Antibody substitutions against a Eubacteriales serine kinase

The target, a serine kinase from Eubacteriales or possibly one domain of it: MVKKTVKINTMQEADRFNKICSRFDCDMDLARGKYYVDAKSIMGIFSLDLSETLELVADTDEEEKIEKMFADFIQK

The starting antibody Fv: VH: EVQLVESGGVLVKPGGSLKLSCAASGFTFSDYYMSWVRQTPEKRLEWVATIDKGGTKKYYTDDVKGRFTVSRDNARNNLFLQMSHLRSEDTGIYYCSRIDDGGGLDFWGRGTTLTVSS VL: DIQMTQSPTSLSVSVGETVTITCRISENILDLFAWYQQKEGKSPQLLVYATDKLADGVPSRFSGSGSGTQYSLKINSLQSEDFGNYYCQHYIPFFSTFGGGTKVEIK

Predicted complex (target, then binder):
Amino acid sequence: MVKKTVKINTMQEADRFNKICSRFDCDMDLARGKYYVDAKSIMGIFSLDLSETLELVADTDEEEKIEKMFADFIQK
Amino acid sequence: EVQLVESGGVLVKPGGSLKLSCAASGFTFSDYYMSWVRQTPEKRLEWVATIDKGGTKKYYTDDVKGRFTVSRDNARNNLFLQMSHLRSEDTGIYYCSRIDDGGGLDFWGRGTTLTVSS
Amino acid sequence: DIQMTQSPTSLSVSVGETVTITCRISENILDLFAWYQQKEGKSPQLLVYATDKLADGVPSRFSGSGSGTQYSLKINSLQSEDFGNYYCQHYIPFFSTFGGGTKVEIK
Repeated sequence: MVKKTVKINTMQEADRFNKICSRFDCDMDLARGKYYVDAKSIMGIFSLDLSETLELVADTDEEEKIEKMFADFIQK
Repeated sequence: EVQLVESGGVLVKPGGSLKLSCAASGFTFSDYYMSWVRQTPEKRLEWVATIDKGGTKKYYTDDVKGRFTVSRDNARNNLFLQMSHLRSEDTGIYYCSRIDDGGGLDFWGRGTTLTVSS
Repeated sequence: DIQMTQSPTSLSVSVGETVTITCRISENILDLFAWYQQKEGKSPQLLVYATDKLADGVPSRFSGSGSGTQYSLKINSLQSEDFGNYYCQHYIPFFSTFGGGTKVEIK
């Protein structure tokens, strides 16, 4: 399970984030605390308060692939 | 099976008020965003309003802001559209529709007809 | 203000022909389009959502595509049950705009 702190700044970034998530066969979630949303659901992503940082939770062991594909969103 | 049944459409004079209802069944109503879409006599489709799962966030096309209010009763599986200050341009068939997770309107009711005429 | 133009307004075609219907938007906000079919006296039915995803139960002869300011619905080898009206929809999840419609009728 890979967890990354991410920030999504615009509607265009939210659309792109969603499309990247759809390239993975594993479960992909965005979380804020205990509230989880399916990151493959565009309606789910837009329901979140995107002014805040979120946690990407990917049910995979491919951490390097996650870091590469989500590089524009990952907070340092 | 998913069913959406609209009701309440009638003939109303300009300036009048009316409340449309939509009864939902065959799915967990509170899990879905819902929408009202109308079809004009010229067969154009116009999005009217969207409401979130909990009924707190509401979105309207500019033409109806201040005149229409969308609401829902999740305990009774009903969607509503309260309309006031009706105009002849509001004439049409009003559809209740369900919004899928991908954003498409995946189920539509049969519609209820509103006519606004003197 | 997003302006949207759906073309053509009407088509006269024969069974077995390939049909393409196009929607153009004045500016690119999101890559989210849906397509609907409406037969006479019936409610609209979803064909395609999220630009290129086929709704459940829709035949594979239907496909959606597009990006930027131009989006299309394609019907390969049109069948007799495919005659009717078609509408595109651009959505910004909670807000949307419909195209003016395309009537597809038998030649």

The site centres on a helical patch of the target containing Ile42, Met43 and Phe46, flanked by Ser41 in a loop and by Met11, Gln12 and Asp15, also helical. At the start, VH lies against Ser41 and Met43, while VL reaches from Met43 and Phe46 across to Met11, Gln12 and Asp15.

Antibody residues are marked VH or VL and numbered sequentially along each chain, and unmarked residues are the target's. All structures and binding changes here are computed, not measured. Each step starts from the best design so far and is compared with it.

Problem: Do VL Leu30Pro, Leu32Ser, Ile92Leu and Pro93Asp together hurt binding?

Solution: Yes, they are predicted to hurt it badly. In the starting design, VL Leu30 in CDR-L1 rests against Met11, Asp15 and Phe46, and VL Leu32 grazes Asp15 and Ile42. In CDR-L3, VL Ile92 meets Met11 and VL Pro93 meets Phe46. The variant has no reliable pose, so its contacts are unknown. Putting serine and aspartate near a greasy surface may be costly, but no single substitution can be blamed.

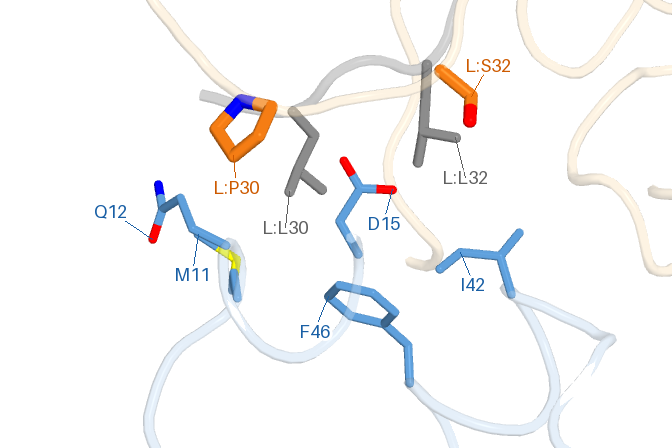
VL Leu30Pro and Leu32Ser, overlaid on the earlier pose near Met11, Asp15, Ile42 and Phe46, with old side chains gray, new ones orange and target residues blue. In every panel, a dashed line is a polar contact in that particular model; the text goes by what most predictions agree on, which may be fewer bonds.

Problem: Do VH Asp101Asn and Gly102Ala, with VL Ile29Arg and Leu30Tyr, reduce binding to the target?

Solution: Yes, modelled binding falls. VH Asp101 in CDR-H3 lies against Ser41 and hydrogen-bonds through the backbone to Ser41 and Met43, while VH Gly102 brushes Ile42 and Met43. VL Ile29 has a backbone hydrogen bond to Gln12. The variant's placement is uncertain. Backbone bonds depend on loop shape, which larger side chains at VH 102 and VL 30 could disturb.

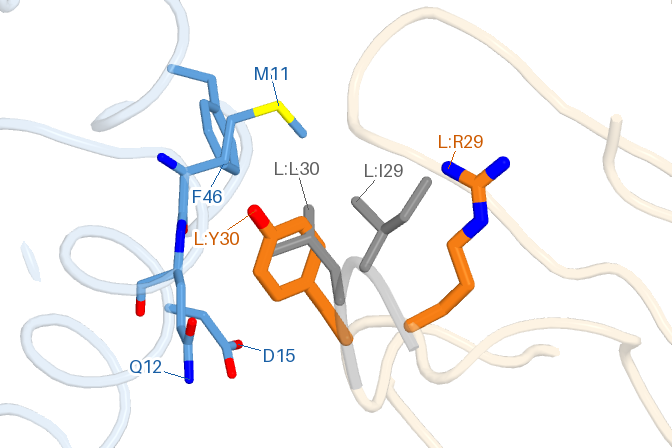
VL Leu30Tyr and Ile29Arg beside Met11, Gln12, Asp15 and Phe46.

Problem: Is the VL Phe94Tyr variant going to bind the target worse?

Solution: Yes, worse, according to the prediction. VL Phe94 in CDR-L3 sits against the hydrophobic Met43 and Phe46. Tyrosine adds only a hydroxyl, which may lack room or a partner in this pose, though the variant cannot be placed well enough to tell.

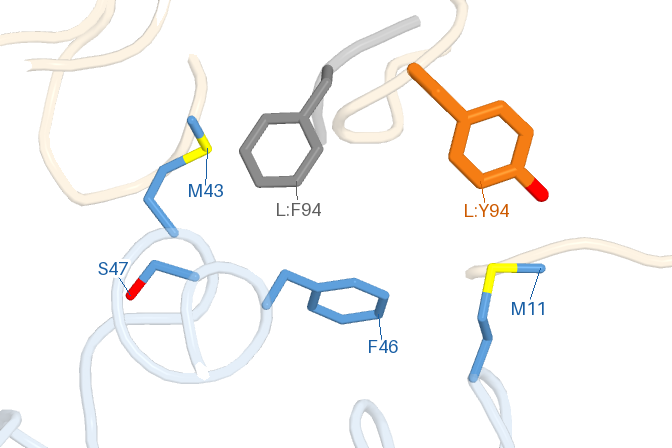
VL Phe94Tyr, overlaid on the earlier pose near Met11, Met43, Phe46 and Ser47.

Problem: Is it true that VL Ile29Phe and Pro93Glu would leave binding unaffected?

Solution: No, computed binding drops sharply, and no dependable pose emerges. VL Pro93 gives Phe46 a rigid, nonpolar neighbour, whereas glutamate is flexible and charged. That mismatch is a plausible cause, but a bulky ring at VL 29 could also upset the backbone bond to Gln12.

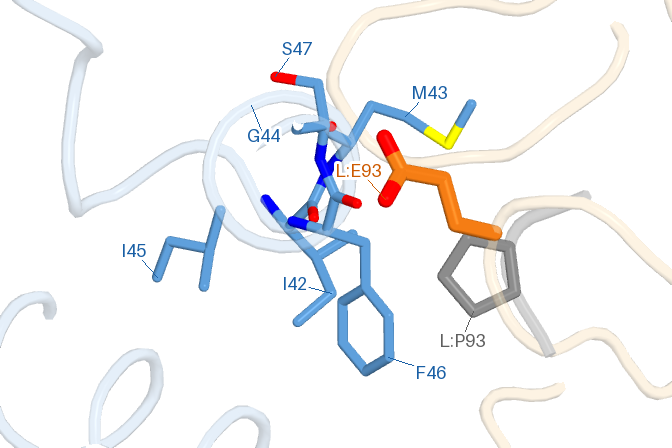
VL Pro93Glu, overlaid on the earlier pose beside the target's Ile42 to Ser47.

Problem: Does VH Gly102Pro, combined with VL Leu30His, Asp31Thr and Ile92Val, hurt binding?

Solution: Yes, the predicted loss is large. VL Asp31 only skims Asp15 and Lys19, so it has little direct contact to lose. Proline constrains the backbone next to the bonds of VH Asp101, histidine makes VL 30 more polar, and valine shortens the side chain facing Met11. Without a trustworthy pose, these remain possible causes.

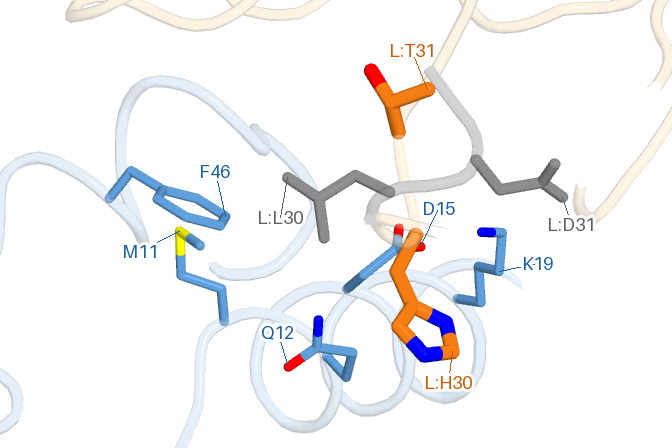
VL Leu30His and Asp31Thr, overlaid on the earlier pose near Met11, Asp15, Lys19 and Phe46.

Problem: Does VH Ile99Leu reduce binding to the target?

Solution: Yes, it is expected to. VH Ile99 in CDR-H3 nestles against Met43, and the leucine variant finds no convincing pose. The two side chains are equally large and both hydrophobic, so isoleucine's branch close to the backbone probably matters for the fit or the loop's shape.

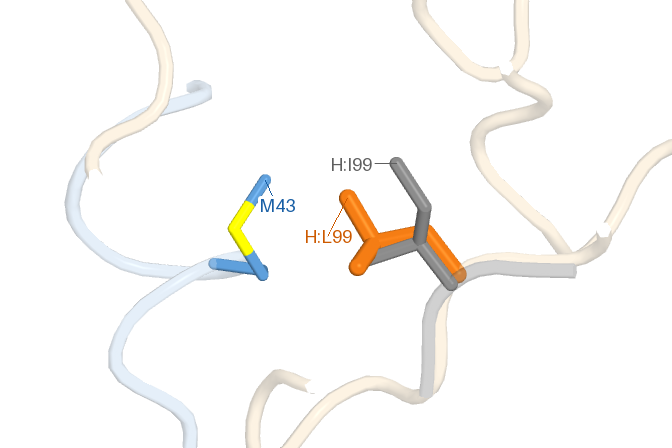
VH Ile99Leu next to Met43.

Problem: Is the variant with VH Tyr33Trp and Gly102Gln, plus VL Thr51Val and Phe94Asp, going to bind worse?

Solution: No, it is predicted to bind better and becomes the best design so far. VH Tyr33 in CDR-H1 lies only against Met43, whereas tryptophan's broader ring covers Met43, Phe46 and Ser47 and hydrogen-bonds to Ser47. VH Gln102 reaches the backbone of Lys40 with a hydrogen bond. The unchanged VH Lys57 in CDR-H2 gains bonds to the backbone of Phe46, Ser47 and Leu48.

VL gives up some contact. VL Asp94 only grazes Met11, abandoning phenylalanine's hold on Met43 and Phe46, and VL Leu30 leaves Phe46. VL 51 in CDR-L2 makes no lasting contact before or after. The VH gains seem to outweigh these losses, although the credit belongs to the group.

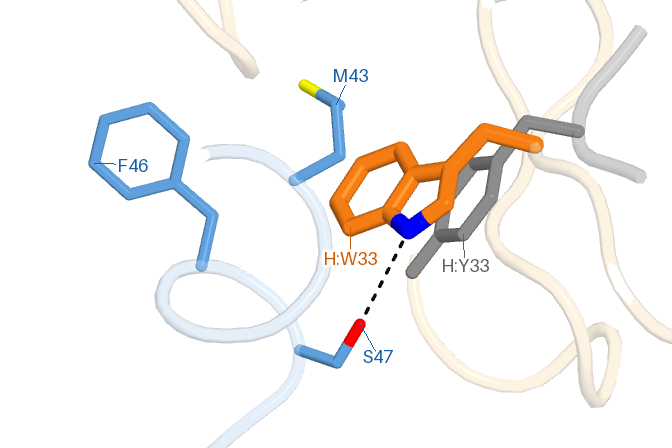
VH Tyr33Trp with Met43, Phe46 and Ser47.

Problem: Is it true that VL Leu30Glu and Asp94Ile would leave binding unaffected?

Solution: No, modelled binding falls steeply. VL Leu30 now lies against Met11, Gln12 and Asp15, so glutamate would bring a negative charge close to the acidic Asp15. Repulsion is a reasonable guess, but the pose is unresolved, and the isoleucine replacing VL Asp94 near Met11 may share the blame.

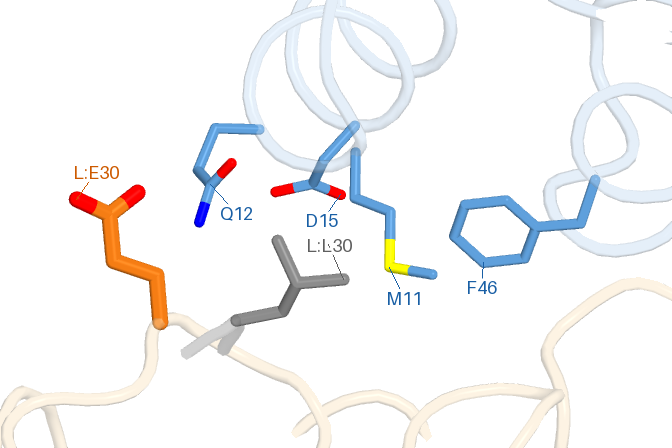
VL Leu30Glu, overlaid on the earlier pose near Met11, Gln12, Asp15 and Phe46.

Problem: Does VH Asp101Tyr hurt binding?

Solution: Yes, the prediction is weaker binding. Tyrosine keeps the backbone hydrogen bonds to Ser41 and Met43, but loses aspartate's close fit against Ser41 and its backbone bond to Ile42. The large ring apparently suits the start of this target helix less well, where an acidic side chain is often favorable.

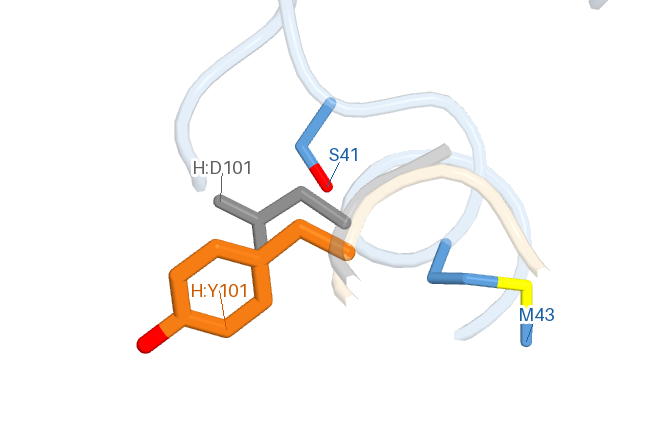
VH Asp101Tyr with Ser41 and Met43.

Problem: Do VH Asp100Asn and VL Ile92Leu reduce binding to the target?

Solution: No, they increase predicted binding, and both are carried forward. VH 100 in CDR-H3 only brushes Met43 with either side chain, and VL 92 by now has no stable target contact as isoleucine or leucine. The contacts do not explain the gain. Removing a negative charge or adjusting the loops might help indirectly.

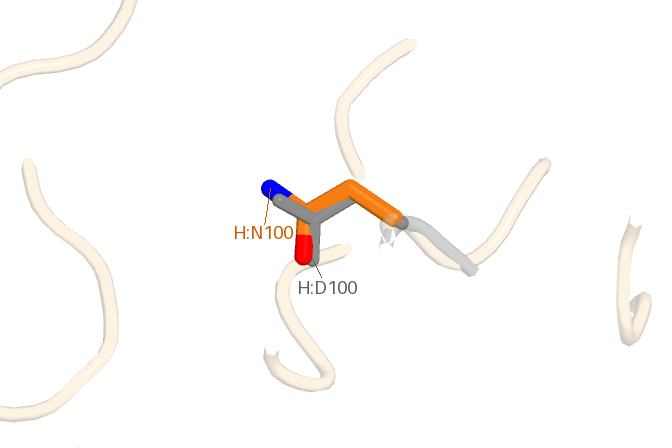
VH Asp100Asn, with no target residue close enough to be drawn.

Problem: Is the VH Lys53Phe variant going to bind the target worse?

Solution: No, it is computed to bind far better and is the new best design so far. VH Lys53 in CDR-H2 hardly reaches Ser47, while phenylalanine settles against Gly44 and Ser47. Glycine has no side chain, so it likely leaves a stretch of helix that a flat ring can cover closely. Nearby, VH Trp33 moves its hydrogen bond from Ser47 to the backbone of Met43, and VH Lys57 now rests against Ser47.

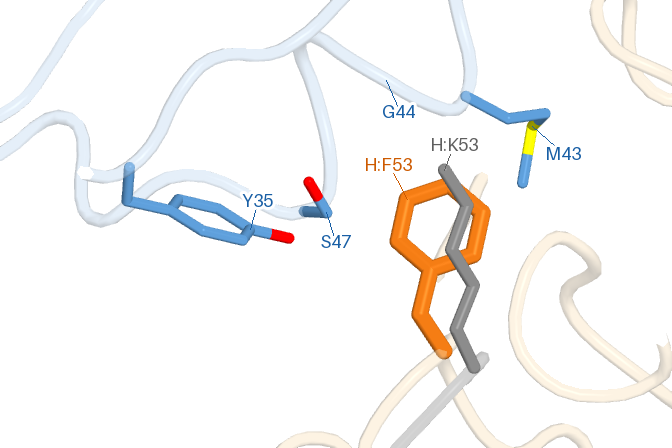
VH Lys53Phe among Tyr35, Met43, Gly44 and Ser47.

Problem: Is it true that VL Leu30Tyr alone would leave binding unaffected?

Solution: No, predicted binding drops a long way. Tyrosine still lies against Met11 and Gln12 but loses leucine's contact with Asp15, and a new contact between VL Leu32 and Phe46 does not compensate. Such modest shifts hardly explain so large a loss. Still, the earlier variants replacing VL Leu30 also fare poorly, which suggests that this spot prefers leucine's shape and nonpolar character.

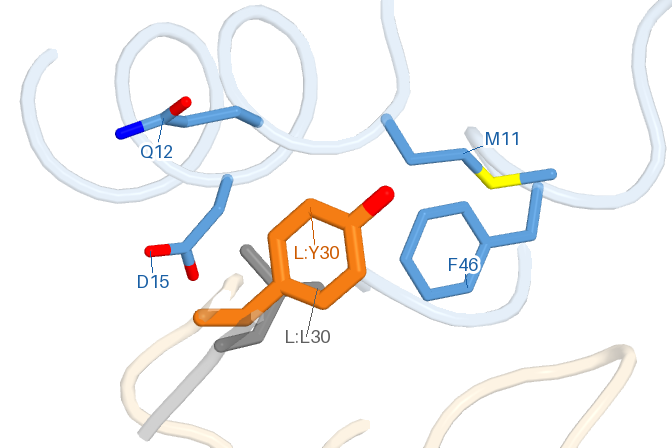
VL Leu30Tyr with Met11, Gln12, Asp15 and Phe46.

Problem: Does VH Lys57Thr hurt binding?

Solution: Yes, it is expected to weaken it. VH Lys57 lies along Ser47 and hydrogen-bonds to the backbone of Phe46 and Leu48, where the target helix gives way to a loop. Carbonyl oxygens exposed at a helix end are natural partners for lysine's amino group. Threonine keeps no consistent contact, presumably because it is too short.

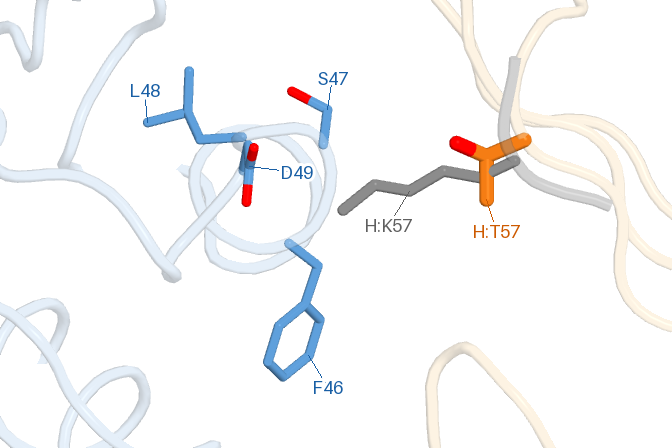
VH Lys57Thr near Phe46, Ser47, Leu48 and Asp49.

Problem: Does VH Gln102Asn reduce binding to the target?

Solution: Yes, computed binding declines. Asparagine loses the hydrogen bond to the backbone of Lys40 and merely grazes Ile42 and Met43. It has the same amide as glutamine on a chain one carbon shorter, so reach appears to matter.

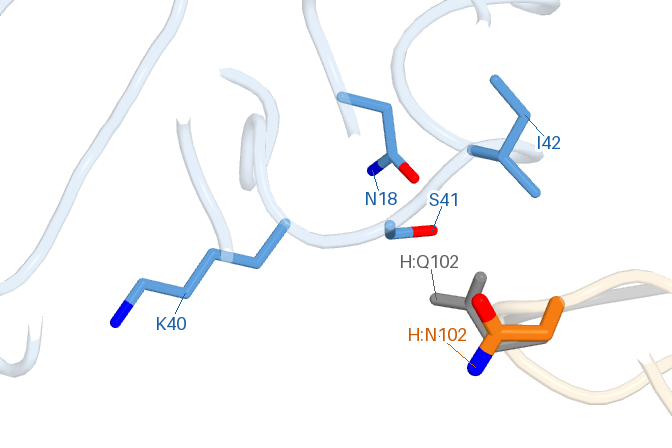
VH Gln102Asn near Asn18, Lys40, Ser41 and Ile42.

Problem: Is the VH Gln102Glu variant going to bind the target worse?

Solution: Yes, worse in the model. Glutamate also loses the Lys40 bond, leaving only light contact with Ile42 and Met43. It has glutamine's length, but its carboxylate cannot donate a hydrogen bond to a backbone carbonyl. This position therefore seems to need both reach and a donor.

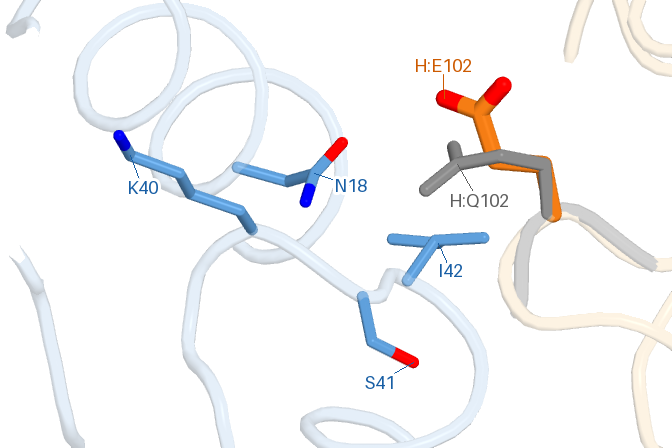
VH Gln102Glu near Asn18, Lys40, Ser41 and Ile42.

The best design overall carries VH Tyr33Trp, Lys53Phe, Asp100Asn and Gly102Gln with VL Thr51Val, Ile92Leu and Phe94Asp. It has a confidently modelled interface and is predicted to bind far better than the starting antibody.

Its sequence: VH: EVQLVESGGVLVKPGGSLKLSCAASGFTFSDYWMSWVRQTPEKRLEWVATIDFGGTKKYYTDDVKGRFTVSRDNARNNLFLQMSHLRSEDTGIYYCSRINDQGGLDFWGRGTTLTVSS VL: DIQMTQSPTSLSVSVGETVTITCRISENILDLFAWYQQKEGKSPQLLVYAVDKLADGVPSRFSGSGSGTQYSLKINSLQSEDFGNYYCQHYLPDFSTFGGGTKVEIK

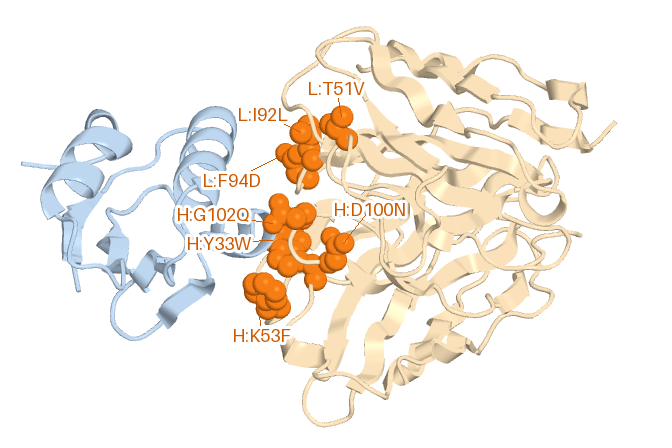
The whole final complex, with the target pale blue, the antibody pale orange and side chains that differ from the start as orange spheres.

The predictions favor a binder that covers the target helix around Met43 with well-fitted hydrophobic side chains: VH Trp33 across Met43, Phe46 and Ser47, VH Phe53 over Gly44 and Ser47, and VH Ile99 against Met43. They also favor hydrogen bonds to the target backbone at both ends of that helix. Compact VH Asp101 and the long amide of VH Gln102 serve the Lys40 end, and the long, positive VH Lys57 serves the Leu48 end. In VL, they favor keeping Leu30 against Met11, Gln12 and Asp15, and Pro93 against Met11 and Phe46.

The changes to avoid, on these predictions, are shortening VH 57 or VH 102, making VH 102 acidic, placing tyrosine at VH 101 or VL 30, and even exchanging VH Ile99 for leucine. Acidic residues at VL 30 and VL 93 also look risky, though they appear only alongside other substitutions.